Engineer: The target is a YolD-like protein from Paenibacillaceae: MMIPTEMQWNALLQRHATVTIHAKGQQVTGDLYNVTDEQVILIVPSKQDLFEVISRTDIDDISW

The starting design is an 84-residue minibinder: DEELRRHLRELARALERSGSDASAAALRRAIEEVRELIRTGDFDNKAFFAFLSVRIEDEFADDPEVQRALRRVSRAHVRRWRAQ

This is the structural model for those sequences.
Amino acid sequence: MMIPTEMQWNALLQRHATVTIHAKGQQVTGDLYNVTDEQVILIVPSKQDLFEVISRTDIDDISW
Amino acid sequence: DEELRRHLRELARALERSGSDASAAALRRAIEEVRELIRTGDFDNKAFFAFLSVRIEDEFADDPEVQRALRRVSRAHVRRWRAQ
């Protein structure tokens, strides 16, 4: 179980990393599109590249 | 860039035809500003496309023309983002 540091977030963003986010008992896997102070935004290939917006306060764990 | 700008214009036109409120007018203005920024190479707001997508999917869920236009915008943007 892991929450990235700011430096790790930036590295993940630069390489368009695929991450799996666990939030509110659900799991979302997608390409890391953007990270703000409040939200993480993924592009989800399994949903035909729809954007998924996840509140950072809802995140329990991220794996990459 | 020309494909993404074209799809954005079509989305703005679909929003205009929907006959919707001040929120739709604000979205149309933002879309035209972004189209100009893309044309000049000055666009640097990656979050814009994600929030545009979410806002329109929710507010215009019952308008298939708007939804179709949005999908074309999103696909063109994601392809370009992945190529970077």

How does it sit?

Analyst: Its helices 3 and 4 lie against the target's strands. On helix 3, K46 meets target Y33, while F49 and A50 cover target F51. On helix 4, W81 rests among target H16, D31, L32, Y33 and I43. All structures and outcomes here are predictions, and real binding may differ.

Engineer: Does the binder mutant R82I, on helix 4, gain or lose affinity?

Analyst: It is predicted to lose a great deal. R82 forms salt bridges with target D31 and D49, which isoleucine cannot make, and the mutant has no reliable placement on the target.

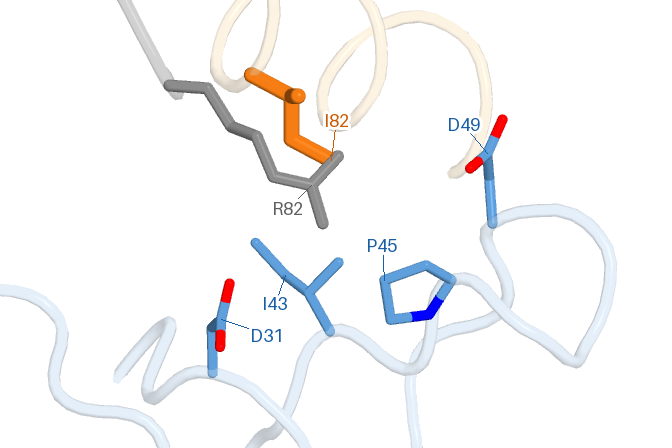
R82I near target D31, I43, P45 and D49, with the old side chain gray, the new one orange and target residues blue. These views use one predicted model apiece and draw its polar contacts as dashes; only those that persist from model to model count as bonds in the text.

Engineer: Is R82E predicted to bind more strongly than the start?

Analyst: No, more weakly. Both salt bridges go, as does binder K46's backbone hydrogen bond to target Y33. Glutamate finds no stable partner, plausibly because the aspartates repel it.

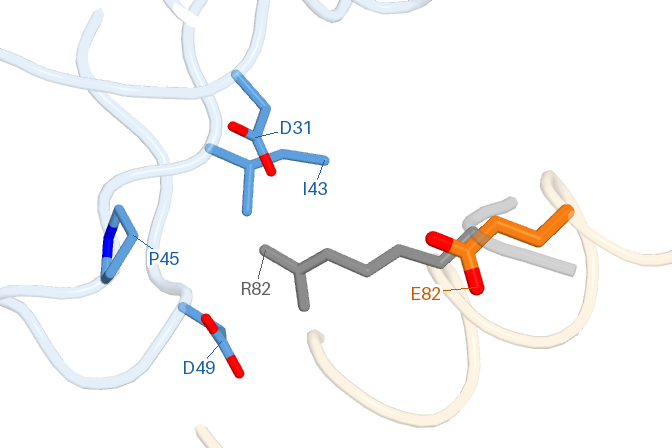
R82E beside target D31, I43, P45 and D49.

Engineer: Does H77L, on helix 4, retain, exceed or fall short of the starting binding?

Analyst: It is expected to retain it. Leucine gives up histidine's hydrogen bond and packing with target Y33 but reaches target F51, which may compensate. The start remains the best design so far.

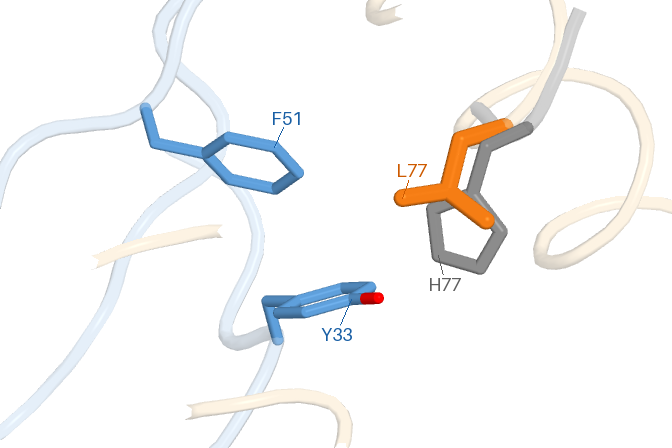
H77L with target Y33 and F51.

Engineer: Is R71F with H77M likely to gain or lose affinity?

Analyst: A large loss is predicted. These helix 4 positions originally touch target L50 and Y33, respectively. The mutant cannot be placed with confidence, so contacts don't reveal which substitution is responsible.

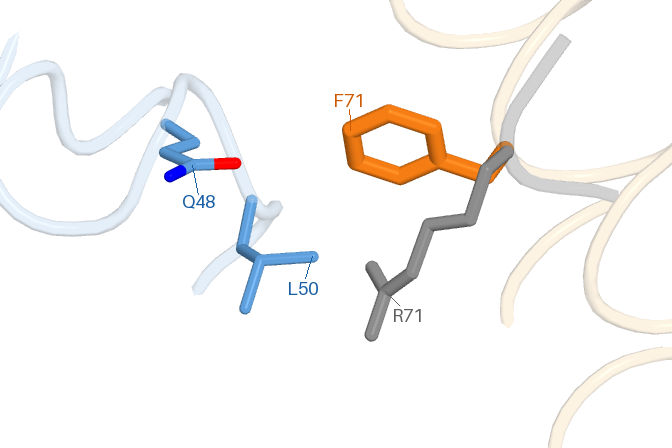
R71F, laid onto the earlier design's pose, near target Q48 and L50.

Engineer: Does affinity rise or fall with A50L and R82N?

Analyst: Computed affinity falls sharply, and no dependable pose emerges. Leucine might crowd target I41 and F51, where alanine fits, but losing arginine's salt bridges could be enough by itself.

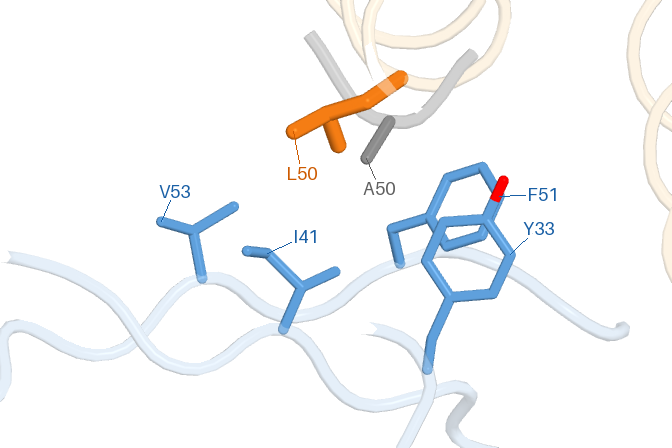
A50L among target Y33, I41, F51 and V53.

Engineer: Is K46R, on helix 3, predicted to bind more strongly?

Analyst: No, it appears comparable and isn't kept. Packing against target Y33 goes, but the backbone hydrogen bond to that residue survives, as does the positive charge.

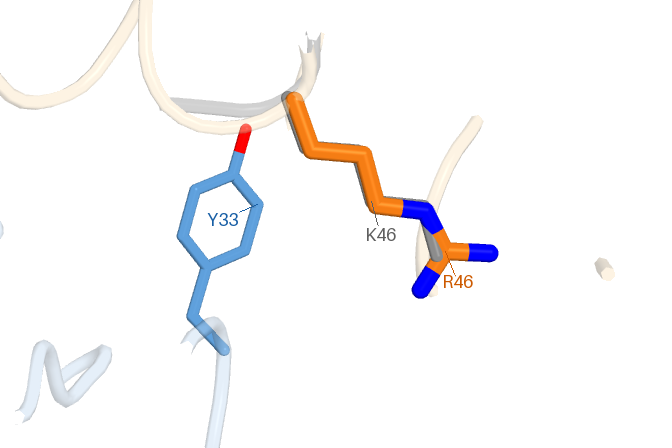
K46R beside target Y33.

Engineer: Does A47M with S74V match, exceed or trail the starting design?

Analyst: It exceeds it in predicted binding and becomes the best design so far. Both original residues only graze the target. Now M47 on helix 3 lies against target N34 and I41, and V74 on helix 4 against target F51, though binder A50 loses target I41. Fuller hydrophobic packing probably helps, but neither substitution can be credited alone.

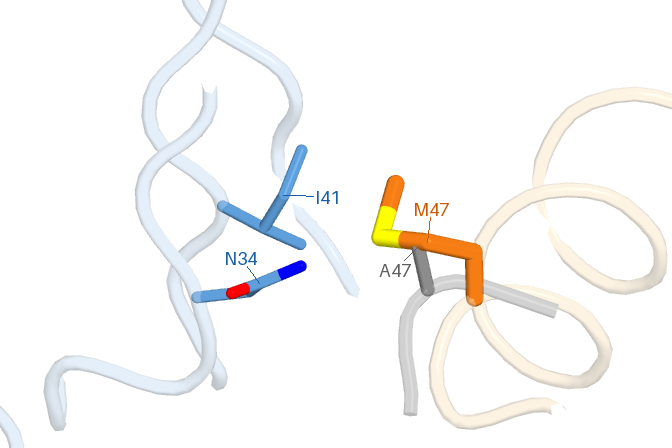
A47M with target N34 and I41.

Engineer: On that new background, is A50V likely to gain or lose affinity?

Analyst: Likely neither; modelled affinity holds. Valine adds target Y33 and I41 to alanine's contact with target F51, without evident benefit, so A50 stays.

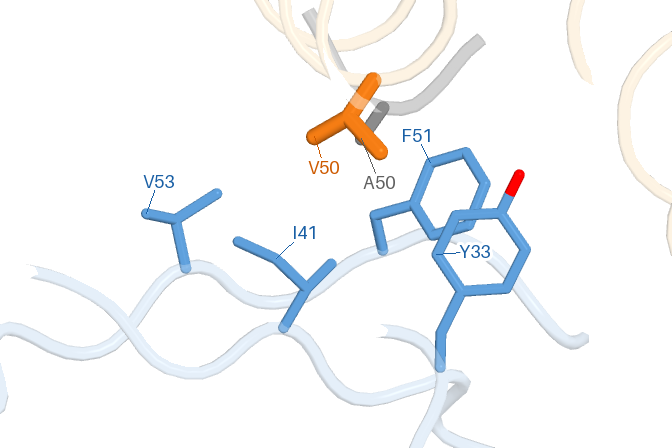
A50V among target Y33, I41, F51 and V53.

Engineer: Does V74I with H77F gain or lose against the best design so far?

Analyst: It loses predicted affinity. Position 74 shifts from target F51 to L50, while F77 touches target Y33 and F51 but lacks histidine's hydrogen bond. Since H77L is tolerated without that bond, the shift or the combined bulk may matter more.

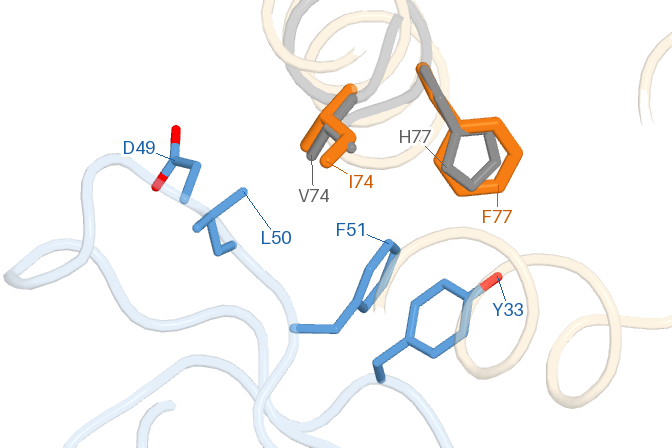
V74I and H77F near target Y33, D49, L50 and F51.

Engineer: Is M47W with F49V predicted to bind more strongly?

Analyst: No, far more weakly. Tryptophan only skims target N34 and I41, where methionine nestles, and valine hardly reaches target F51. One may be too bulky and the other too short. Binder S53 also loses target F51, and new contacts from the binder's own F51 don't make up the difference.

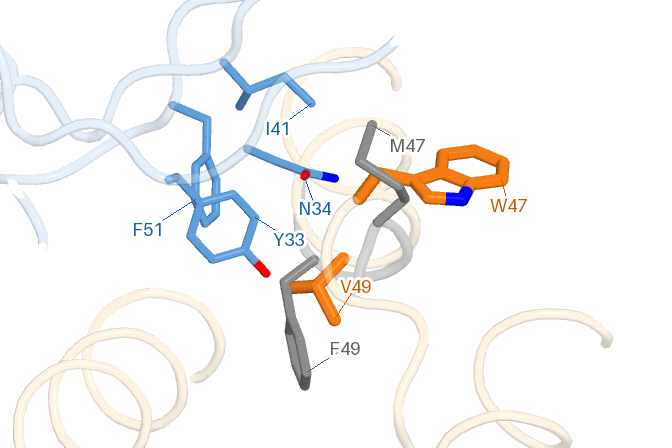
M47W and F49V near target Y33, N34, I41 and F51.

Engineer: With M47 and V74 in place, does R82E retain, exceed or fall short of current binding?

Analyst: It falls far short in the prediction, with no trustworthy pose. An acid again replaces the partner of target D31 and D49, and the added hydrophobic packing apparently cannot offset that.

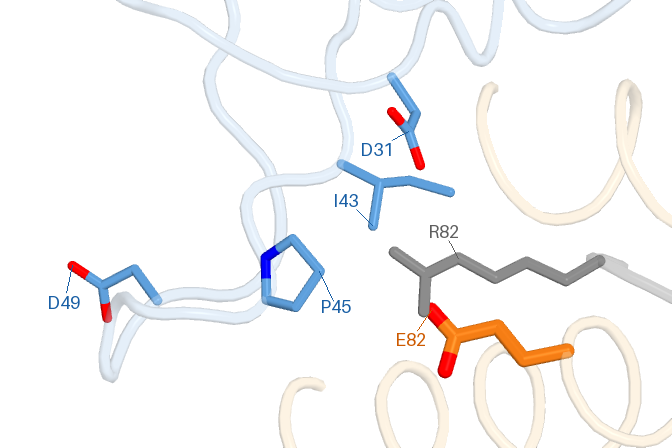
R82E near target D31, I43, P45 and D49.

Engineer: Is K46Y with R71T likely to gain or lose affinity?

Analyst: It is expected to lose heavily. Tyrosine preserves the backbone hydrogen bond and packing with target Y33, while threonine gives up arginine's contact with target Q48. That hardly explains so large a drop, though removing two positive charges facing an acidic target might contribute.

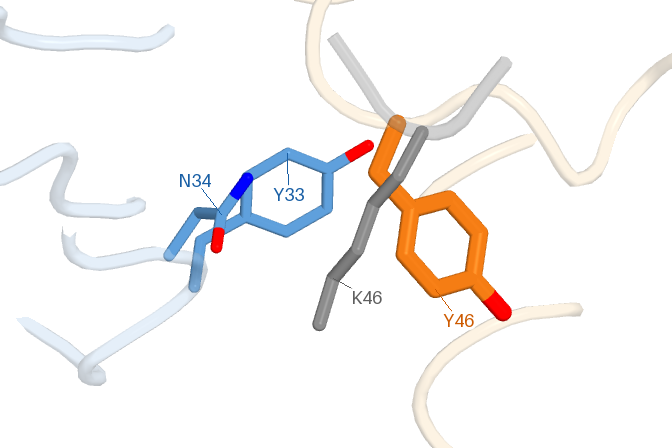
K46Y beside target Y33 and N34.

Engineer: Does A50I with R82K raise or lower affinity?

Analyst: It lowers computed affinity greatly. Isoleucine adds contacts with target Y33 and I41, but lysine bridges only to target D31, leaving D49 to binder R75. Binder K46 also loses its hydrogen bond. Lysine may be unable to span both acids, or isoleucine may displace helix 3.

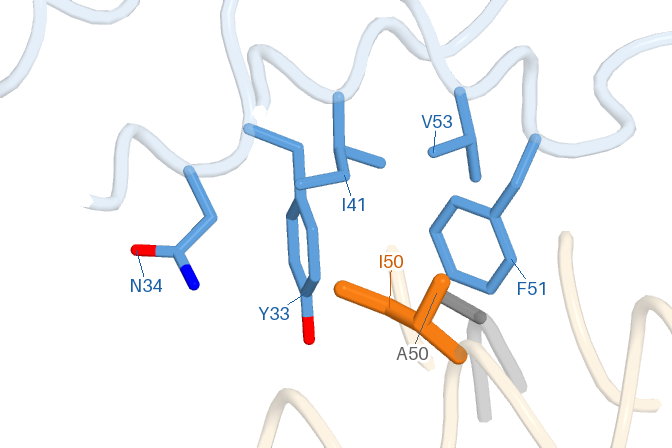
A50I among target Y33, N34, I41, F51 and V53.

Engineer: Is V54N, on helix 3, predicted to bind more strongly?

Analyst: Yes, and it is carried forward. Valine only brushes target F51 and V53, and asparagine touches those and L50 just as lightly, so these contacts don't explain the gain.

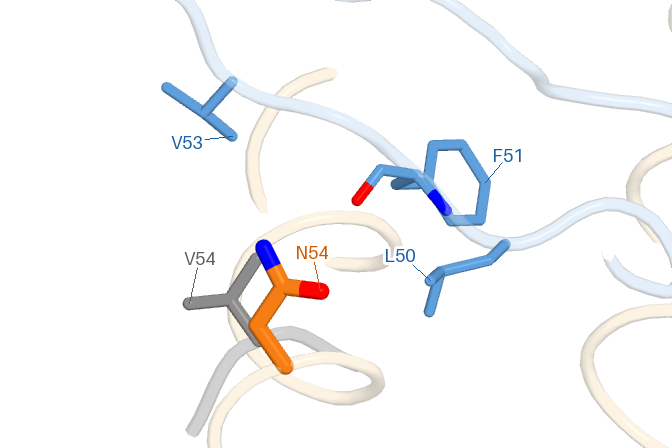
V54N near target L50, F51 and V53.

Engineer: Does adding E57R and E65V match, exceed or trail that binding?

Analyst: It is predicted to exceed it, and both join the best design so far. On helix 3, R57 lies against target L50, which glutamate scarcely reaches. Position 65 on helix 4 has no lasting target contact either way. The new packing or the reduced negative charge could help; the substitutions aren't separated.

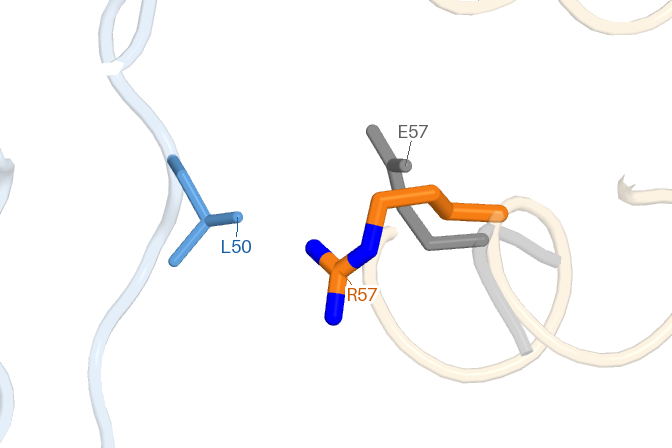
E57R beside target L50.

Engineer: Is N54M then likely to gain or lose affinity?

Analyst: A large loss is expected. In the current design, N54 hydrogen bonds to the backbone of target F51. Methionine trades that bond for packing against target F51 and V53, while binder K46 loses target N34 and binder V74 loses target F51. This suggests the strand's backbone is better served by a polar partner.

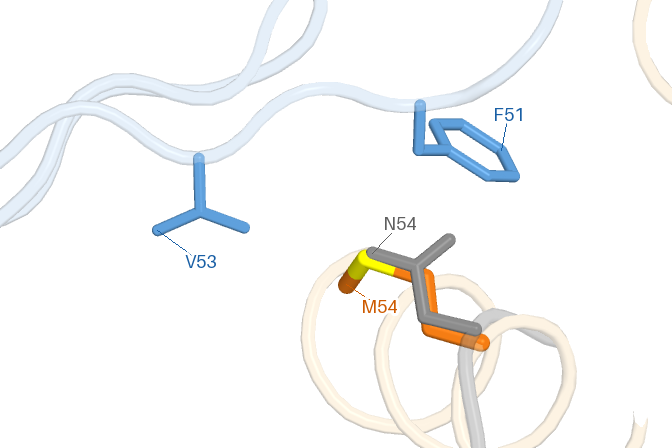
N54M with target F51 and V53.

Engineer: Does R71E with H77R gain or lose affinity?

Analyst: It loses a great deal of predicted affinity. R77 keeps a hydrogen bond to target Y33 but not histidine's packing, and E71 almost loses touch with target Q48. Either change, including the charge reversal at 71, could be responsible.

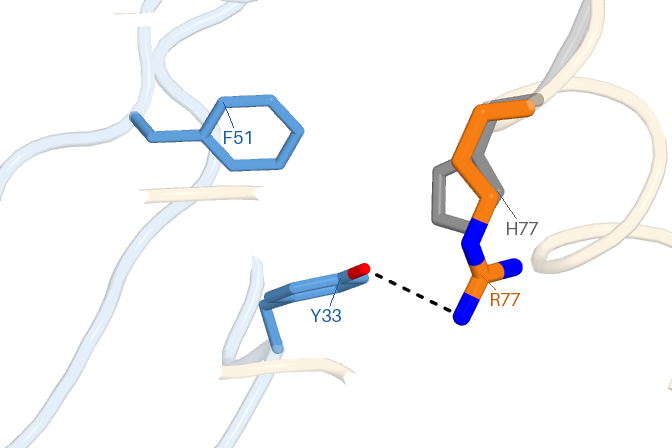
H77R near target Y33 and F51.

Engineer: Which design is best overall?

Analyst: The one carrying A47M, V54N, E57R, E65V and S74V, which has a confidently modelled interface and is predicted to bind far better than the start: DEELRRHLRELARALERSGSDASAAALRRAIEEVRELIRTGDFDNKMFFAFLSNRIRDEFADDPVVQRALRRVVRAHVRRWRAQ

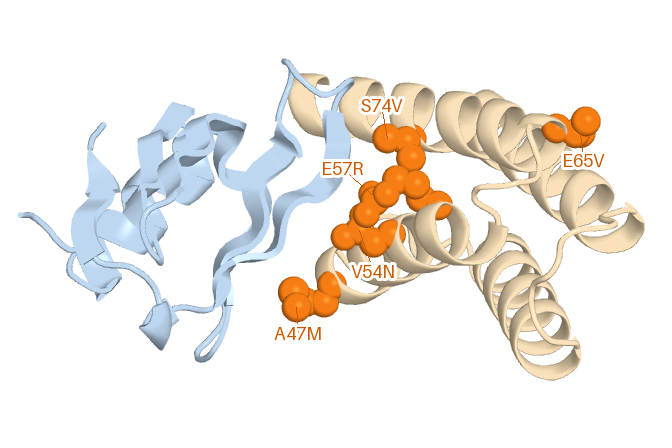
The final complex, with the target pale blue, the binder pale orange and side chains that differ from the start as orange spheres.

Engineer: What does this target want from a binder?

Analyst: The predictions favor a hydrophobic centre with well-placed polar partners. Binder R82 pairs with target D31 and D49, N54 offers an amide to the backbone of target F51, and K46 hydrogen bonds to target Y33. Binder F49, A50 and V74 gather around target F51, flexible M47 reaches target T36 and I41, and long R57 and R71 lie against target L50 and Q48. Binder V78 and W81 cover target I43, though neither is varied.

There is some latitude: valine is tolerated at 50, leucine at 77 and arginine at 46. The predictions disfavor replacing R82 or putting methionine at 54. With less certainty, because the substitutions come in pairs, they also disfavor replacing R71, enlarging 74 and 77 together, and combining a bulky ring at 47 with a smaller side chain at 49.